# Editing a minibinder against an RNA 2',3'-cyclic phosphodiesterase

The target was an RNA 2',3'-cyclic phosphodiesterase from Alphaproteobacteria, possibly one domain of the full protein. Its binding site spanned strands and loops, with many arginines and lysines among patches of nonpolar side chains.

Target sequence: MFRLFVGIPFPVSVQASLEGLCHGVPGVRWVQPHSFHMTLRFIGEVDEDVAEDLDAALAGIHAPRFMMALSGVGCFDKRNKVKALWAGADKSSPLMHLFGKVESAVVRAGMPPEPRKFKPHVTLARSRNLSLEQAAPFLESRSQYLSEAFEVSRFTLFRSHLSREGAFYEPLAEYPLT

Starting minibinder, 76 residues: SFDPIKVVKKYGIKTKEQLLDFYEYTLYMDFPVDSPGNVENILEKARKMTYEEIARKLASQMTPELFYVIIEDYSQ

Predicted starting complex, target first:
Amino acid sequence: MFRLFVGIPFPVSVQASLEGLCHGVPGVRWVQPHSFHMTLRFIGEVDEDVAEDLDAALAGIHAPRFMMALSGVGCFDKRNKVKALWAGADKSSPLMHLFGKVESAVVRAGMPPEPRKFKPHVTLARSRNLSLEQAAPFLESRSQYLSEAFEVSRFTLFRSHLSREGAFYEPLAEYPLT
Amino acid sequence: SFDPIKVVKKYGIKTKEQLLDFYEYTLYMDFPVDSPGNVENILEKARKMTYEEIARKLASQMTPELFYVIIEDYSQ
């Protein structure tokens, strides 16, 4: 079984920029810089035959390269318990186009359609018991975050590996944009 | 032999509600799943399962060694 997702990796300079945000909140687990990514489509557990079908479908995508910058921060919460802190990005036309191409390809490969709206983000931290009040200083002080602009020239099919040291994402295939 | 039902009970996860909270925790450890929509959809499906079915599903997603690491981290 393969635990898969489709995402955008970041250059080292953007990883360092994001790492600069990762402080000053007690009790969270910060993402390692080499693990930063933007998920385009979560797939979950599939067998090898389905993974090969997904690879073939994703390889057929044609979409243009584009520039992106990460901006602002936010959180996902449930009942005032913060589950994740993230850096955001705008829903630019080329990002939304790539998202749509990936979604269509993944559905053609046999995956159910994603029912939720795409919210572009890069997870910075996870938390079990962080309150919104405890997260507020982070959100307020970093609200003006802006990364350098960078080129999105490819997207990646990742296999997720969980270990004692945290998550590790193995790139199974990379797909160039044009 | 690894018995996920015995393990979750050993760590004080005795009700379906508690087990769903642990399941949610495991989903947020996998950053691609941590979007609200993905987590919500997975938990809605799990709410229709029995306690035992949820425990077995969680165990099927990782090695026994990793299951122990995660449940120990959750329980701290």

Every structure and binding effect described here was predicted by computation rather than measured. Each mutant was made from the best design so far, called the baseline, and compared with it. All edits were in the binder.

## Helix 2 and the adjoining loop

The P32->F mutant was predicted to perform on par with the baseline. In the loop after binder helix 2, proline had rested against target F5, H37, T39 and Y169. Phenylalanine kept target F5 and met R3, L4, F42, G44 and S160, apparently an even trade. Proline stayed.

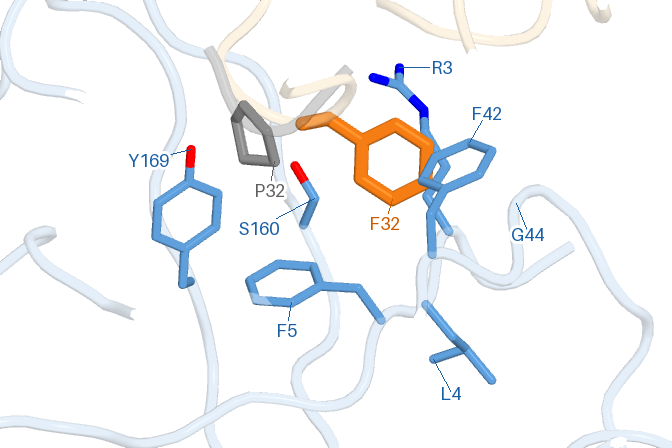
P32->F near target R3, F5, F42 and Y169, with the old side chain gray, the new one orange and target residues blue. Throughout, dashed lines are the polar contacts of just the one model drawn; the description keeps to bonds found in a majority of the models.

Taking on Y25->I in helix 2 and R47->K in helix 3 brought a predicted loss of binding. Binder Y25 had lain against target R128, while binder R47 sat near the like charge of target K78. The mutant could not be placed reliably, so contacts offered no explanation, and neither edit was kept.

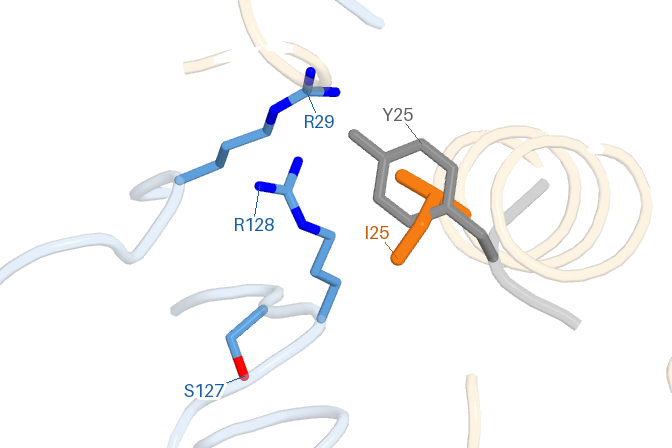
Y25->I beside target R29, S127 and R128.

For E24->D in helix 2, computed affinity showed no real departure from the baseline. Glutamate had formed salt bridges with target K78 and K83, whereas the shorter aspartate held no lasting contact. Those bridges seemed dispensable, although a new hydrogen bond from binder N38 to target R116 may have compensated. Glutamate was retained.

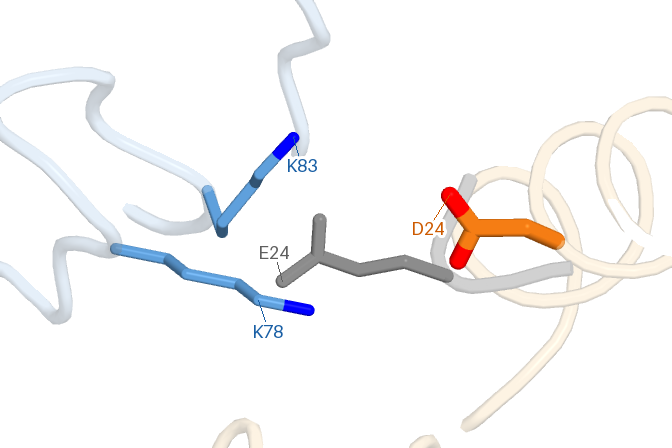
E24->D with target K78 and K83.

Modeled together, Y25->F and D30->Y in helix 2 appeared to enhance binding greatly, and this mutant became the baseline. Binder F25 leaned on target R128 as tyrosine had, while position 30 exchanged a salt bridge with target R3 for a hydrogen bond to target R29. The binder also shifted, bringing its E24, M29 and F31 against target K78, S127 and L162, respectively. Better seating of the helix may have explained the gain, but neither edit could be credited alone.

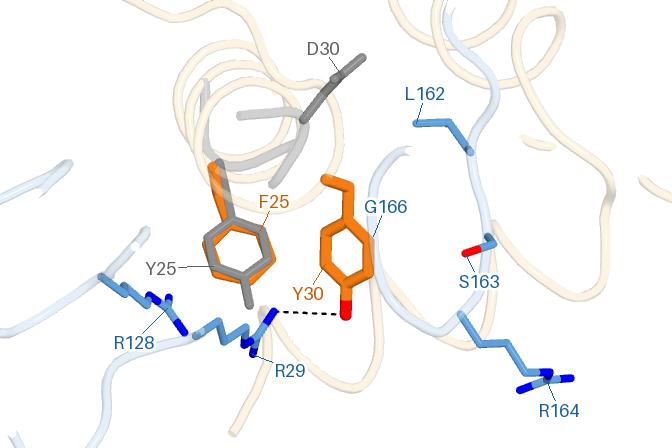
Y25->F and D30->Y among target R29, R128 and L162.

## Helix 2 and the target's basic side chains

The mutant carrying M29->T and F31->M was predicted to perform far worse than the new baseline and was dropped. Binder M29 had spanned target R29, R126, S127 and R128, of which threonine reached only R29. Position 31 left target R3 and L162 for F42. Long or aromatic side chains can cover the nonpolar stems of arginines, and both edits plausibly sacrificed such packing.

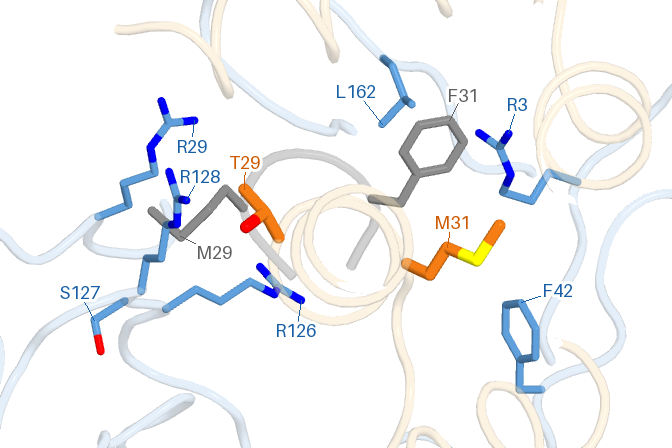
M29->T and F31->M with target R3, R29, F42, R126 and L162.

Giving the binder E24->Y resulted in a computed loss of binding, so glutamate stayed. Its salt bridge with target K78 gave way to a glancing contact with target K83, and binder Y28 lost a backbone hydrogen bond to target R126. Since aspartate had earlier shed the salt bridges harmlessly, the ring's bulk may have been the greater problem.

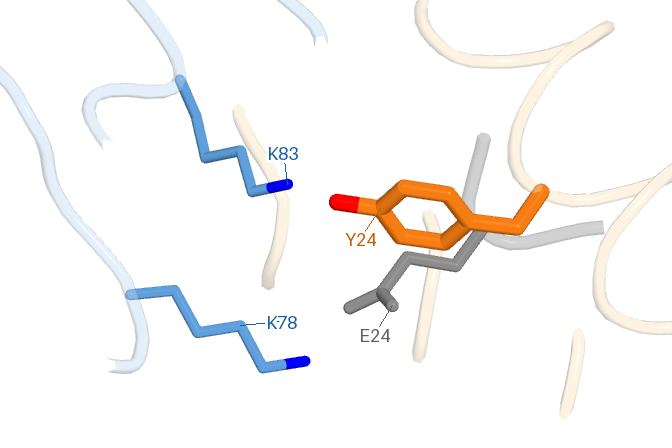
E24->Y with target K78 and K83.

With M29->S and Y30->N, predicted affinity declined steeply from the baseline, and both edits were discarded. Small polar residues replaced the methionine that had covered several target arginines and the tyrosine that had bonded to target R29. Lost reach was a plausible cause, but no dependable structure emerged to support it.

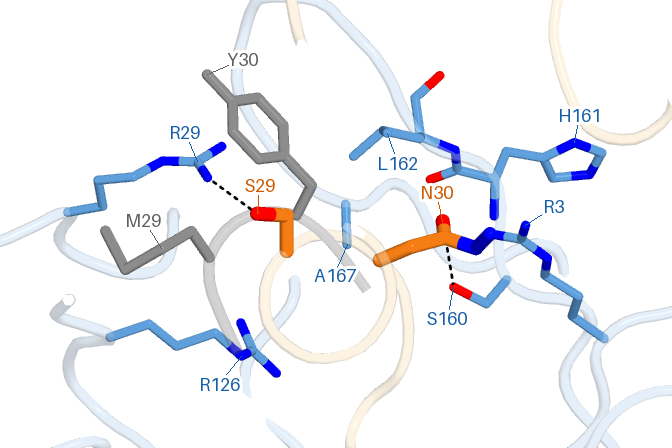
M29->S and Y30->N near target R3, R29, R126 and L162.

When M29->V was modeled with G37->E in helix 3, the pair appeared to impair binding and was set aside. Valine, like threonine, kept only target R29. Glutamate lost glycine's backbone hydrogen bond to target R116 and found no stable partner. A new salt bridge between binder D21 and target R128 evidently did not make up the difference.

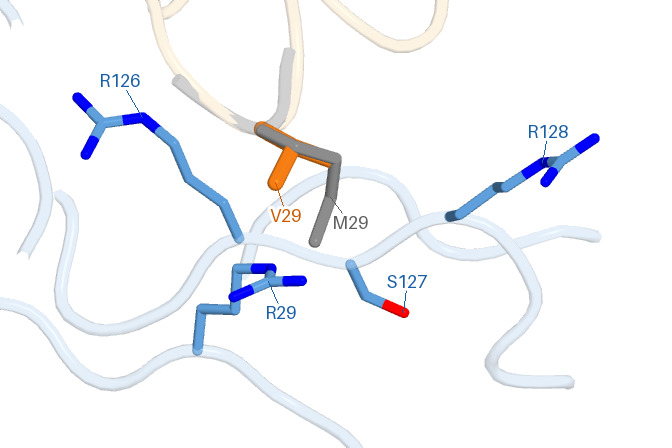
M29->V with target R29, R126, S127 and R128.

## The central loop and the helices around it

The D34->H mutant was predicted to perform about as well as the baseline and was not adopted. This loop aspartate had hydrogen bonded to target T39, H121 and T123, whereas histidine made no persistent contact. Polar groups must shed water to pair at an interface, so these bonds may have yielded little net benefit.

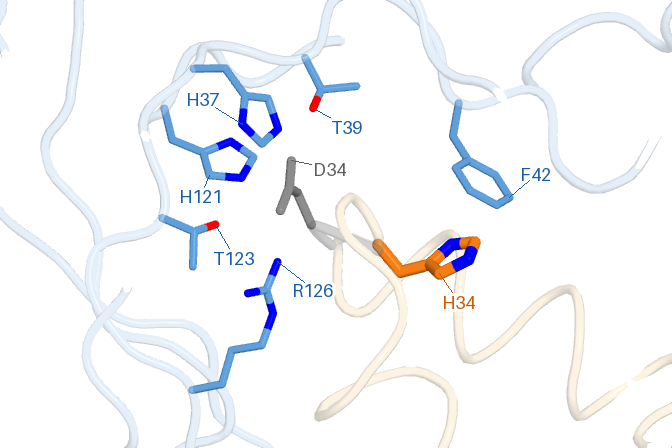
D34->H near target T39, H121 and T123.

Introducing F25->R in helix 2 caused a large predicted loss of binding, and phenylalanine stayed. An aromatic ring, well suited to lie against target R128, became a positive charge beside it. Repulsion probably contributed, and binder Y28, D73 and Y74 also lost polar links to target R126, R29 and R128, respectively.

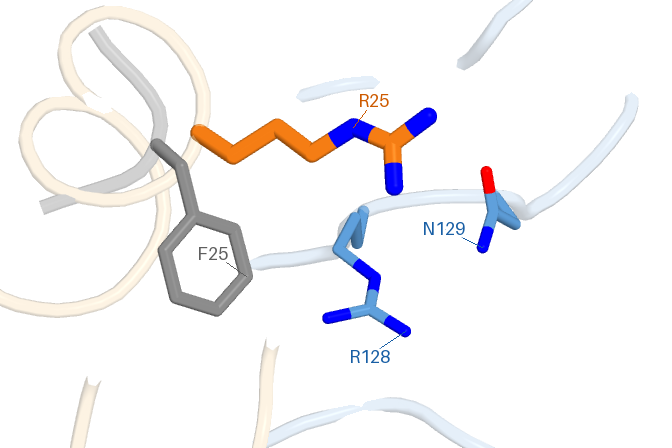
F25->R beside target R128 and N129.

For E40->D in helix 3, computed affinity stayed close to the baseline, which was retained. Aspartate preserved the salt bridge with target K78 and added one with target R116, while binder E24 lost its packing against that lysine. An extra charge pair was thus no guarantee of a gain.

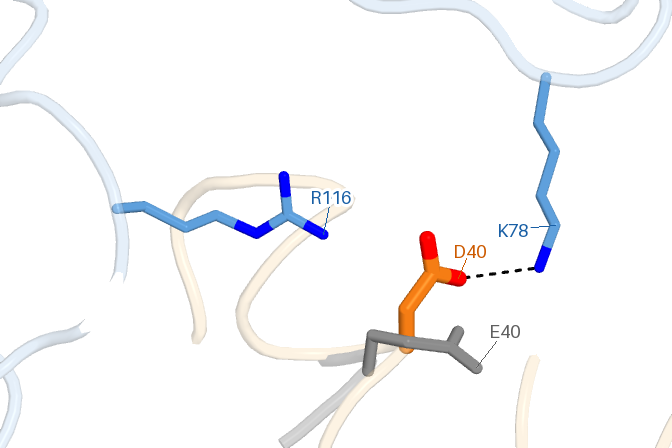
E40->D with target K78 and R116.

Modeling F31->A in helix 2 with Y74->F in helix 5 suggested impaired binding, and neither was kept. Binder F31 had pressed against target R3 and L162, which alanine only grazed. Position 74 retained both its packing and its backbone hydrogen bond with target R128, making the missing ring at 31 the likelier cause, though it was not tested alone.

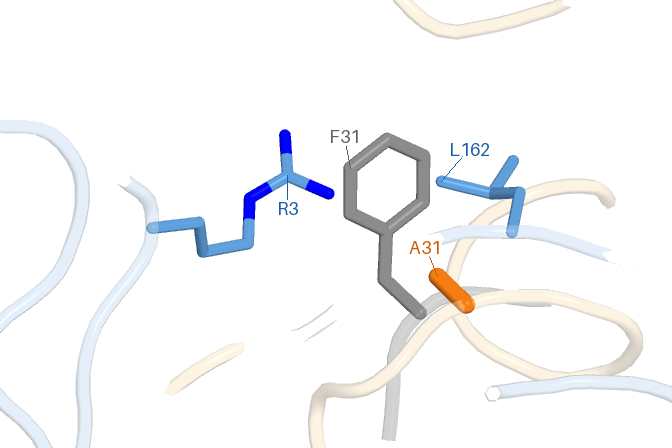
F31->A with target R3 and L162.

The Y74->R mutant was predicted to perform worse than the baseline and was rejected. The backbone hydrogen bond to target R128 survived, but the packing against it disappeared. As at binder position 25, this target arginine seemed to prefer an aromatic neighbor to another positive charge.

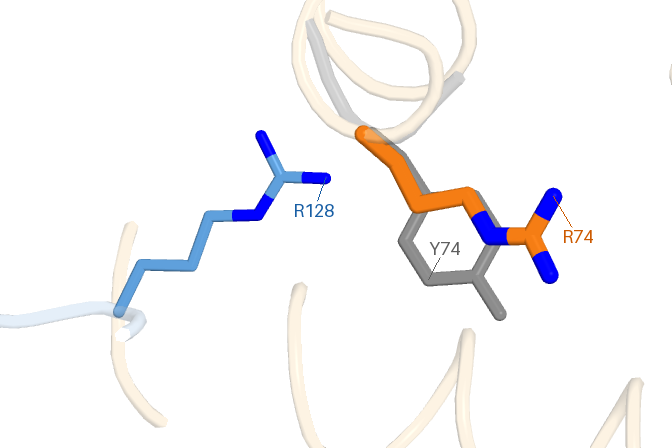
Y74->R beside target R128.

Taking on N38->A in helix 3 left predicted binding essentially unchanged. Alanine rested on target F42 as asparagine had, suggesting that this contact did not need the amide group. The baseline stood.

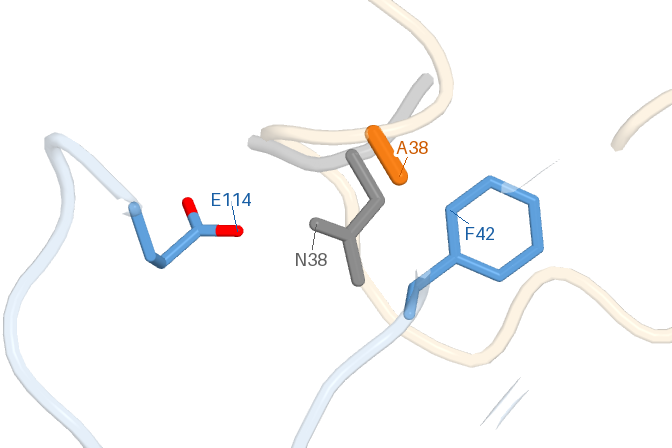
N38->A near target F42 and E114.

With Y28->K and Y30->F in helix 2, computed affinity fell far below the baseline, and the pair was dropped. Binder Y28 had lain against target K83, where lysine might be repelled. Phenylalanine lacked the hydroxyl with which binder Y30 could bond to target R29. Without a trustworthy model of the complex, both explanations remained conjecture.

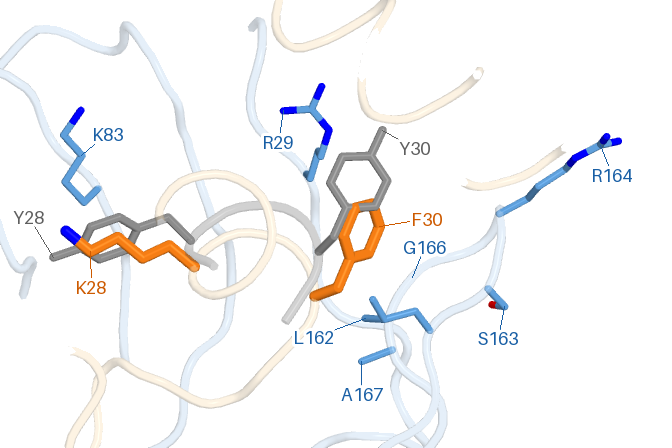
Y28->K and Y30->F near target R29, K83 and L162.

In the model, G37->S in helix 3 appeared to enhance binding, and it entered the baseline. Glycine's backbone hydrogen bond to target R116 gave way to light contacts with target E114 and R116, while binder D34 gained a hydrogen bond to target H121. These small changes did not clearly explain the gain, although serine generally suits a helix better than glycine does.

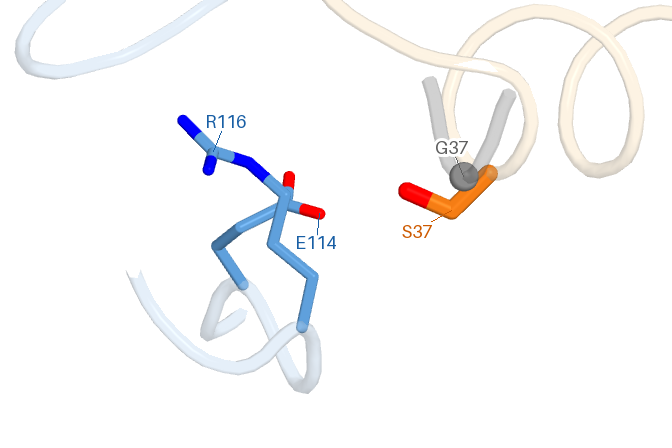
G37->S with target E114 and R116.

The P32->G mutant was predicted to perform better than that baseline and replaced it. Proline had sat against target R3, S160 and Y169, whereas glycine made a backbone hydrogen bond to target R126. Binder Y30 gained packing with target L162 and binder L66 with target R164, although binder D34 lost contacts with target T39 and H121. Since phenylalanine had earlier brought no gain here, a freer backbone may have mattered more than side-chain bulk.

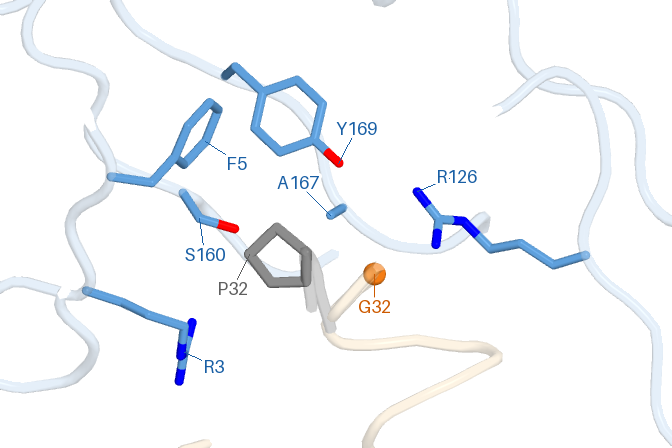
P32->G among target R3, R126, S160 and Y169.

## The whole interface

The best design carried Y25->F, D30->Y, P32->G and G37->S. It was predicted to bind far better than the starting design, with a confidently modeled interface.

Final sequence: SFDPIKVVKKYGIKTKEQLLDFYEFTLYMYFGVDSPSNVENILEKARKMTYEEIARKLASQMTPELFYVIIEDYSQ

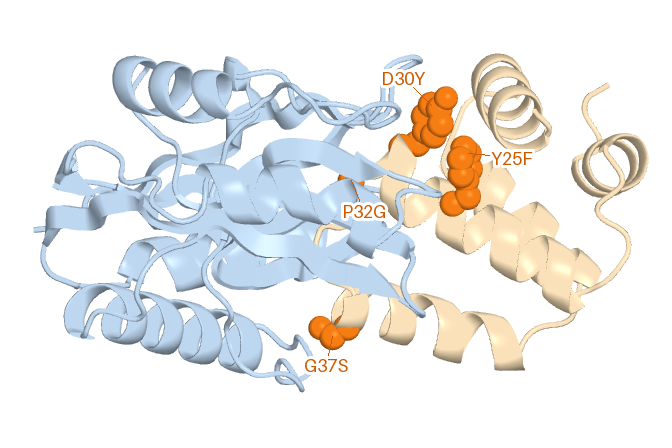
The final complex, with the target pale blue, the binder pale orange and side chains that differ from the start as orange spheres.

The predictions favored large, uncharged side chains along binder helix 2: F25 against target R128, Y28 against target K83, M29 across target R29, R126 and S127, and Y30 and F31 against target L162. Much of that evidence came from paired edits, so individual contributions remained uncertain. They also favored a flexible glycine at binder position 32, a small serine at 37 and an aromatic ring at 74.

Binder positions 34, 38 and 40 tolerated the replacements tried, and position 24 accepted aspartate but not tyrosine. Despite the site's positive charge, added salt bridges did not reliably help. The predictions argued for preserving packing against the target's arginines and lysines, and for avoiding positive charge at binder positions 25, 74 and probably 28, as well as shortening at 29 or loss of the ring at 31.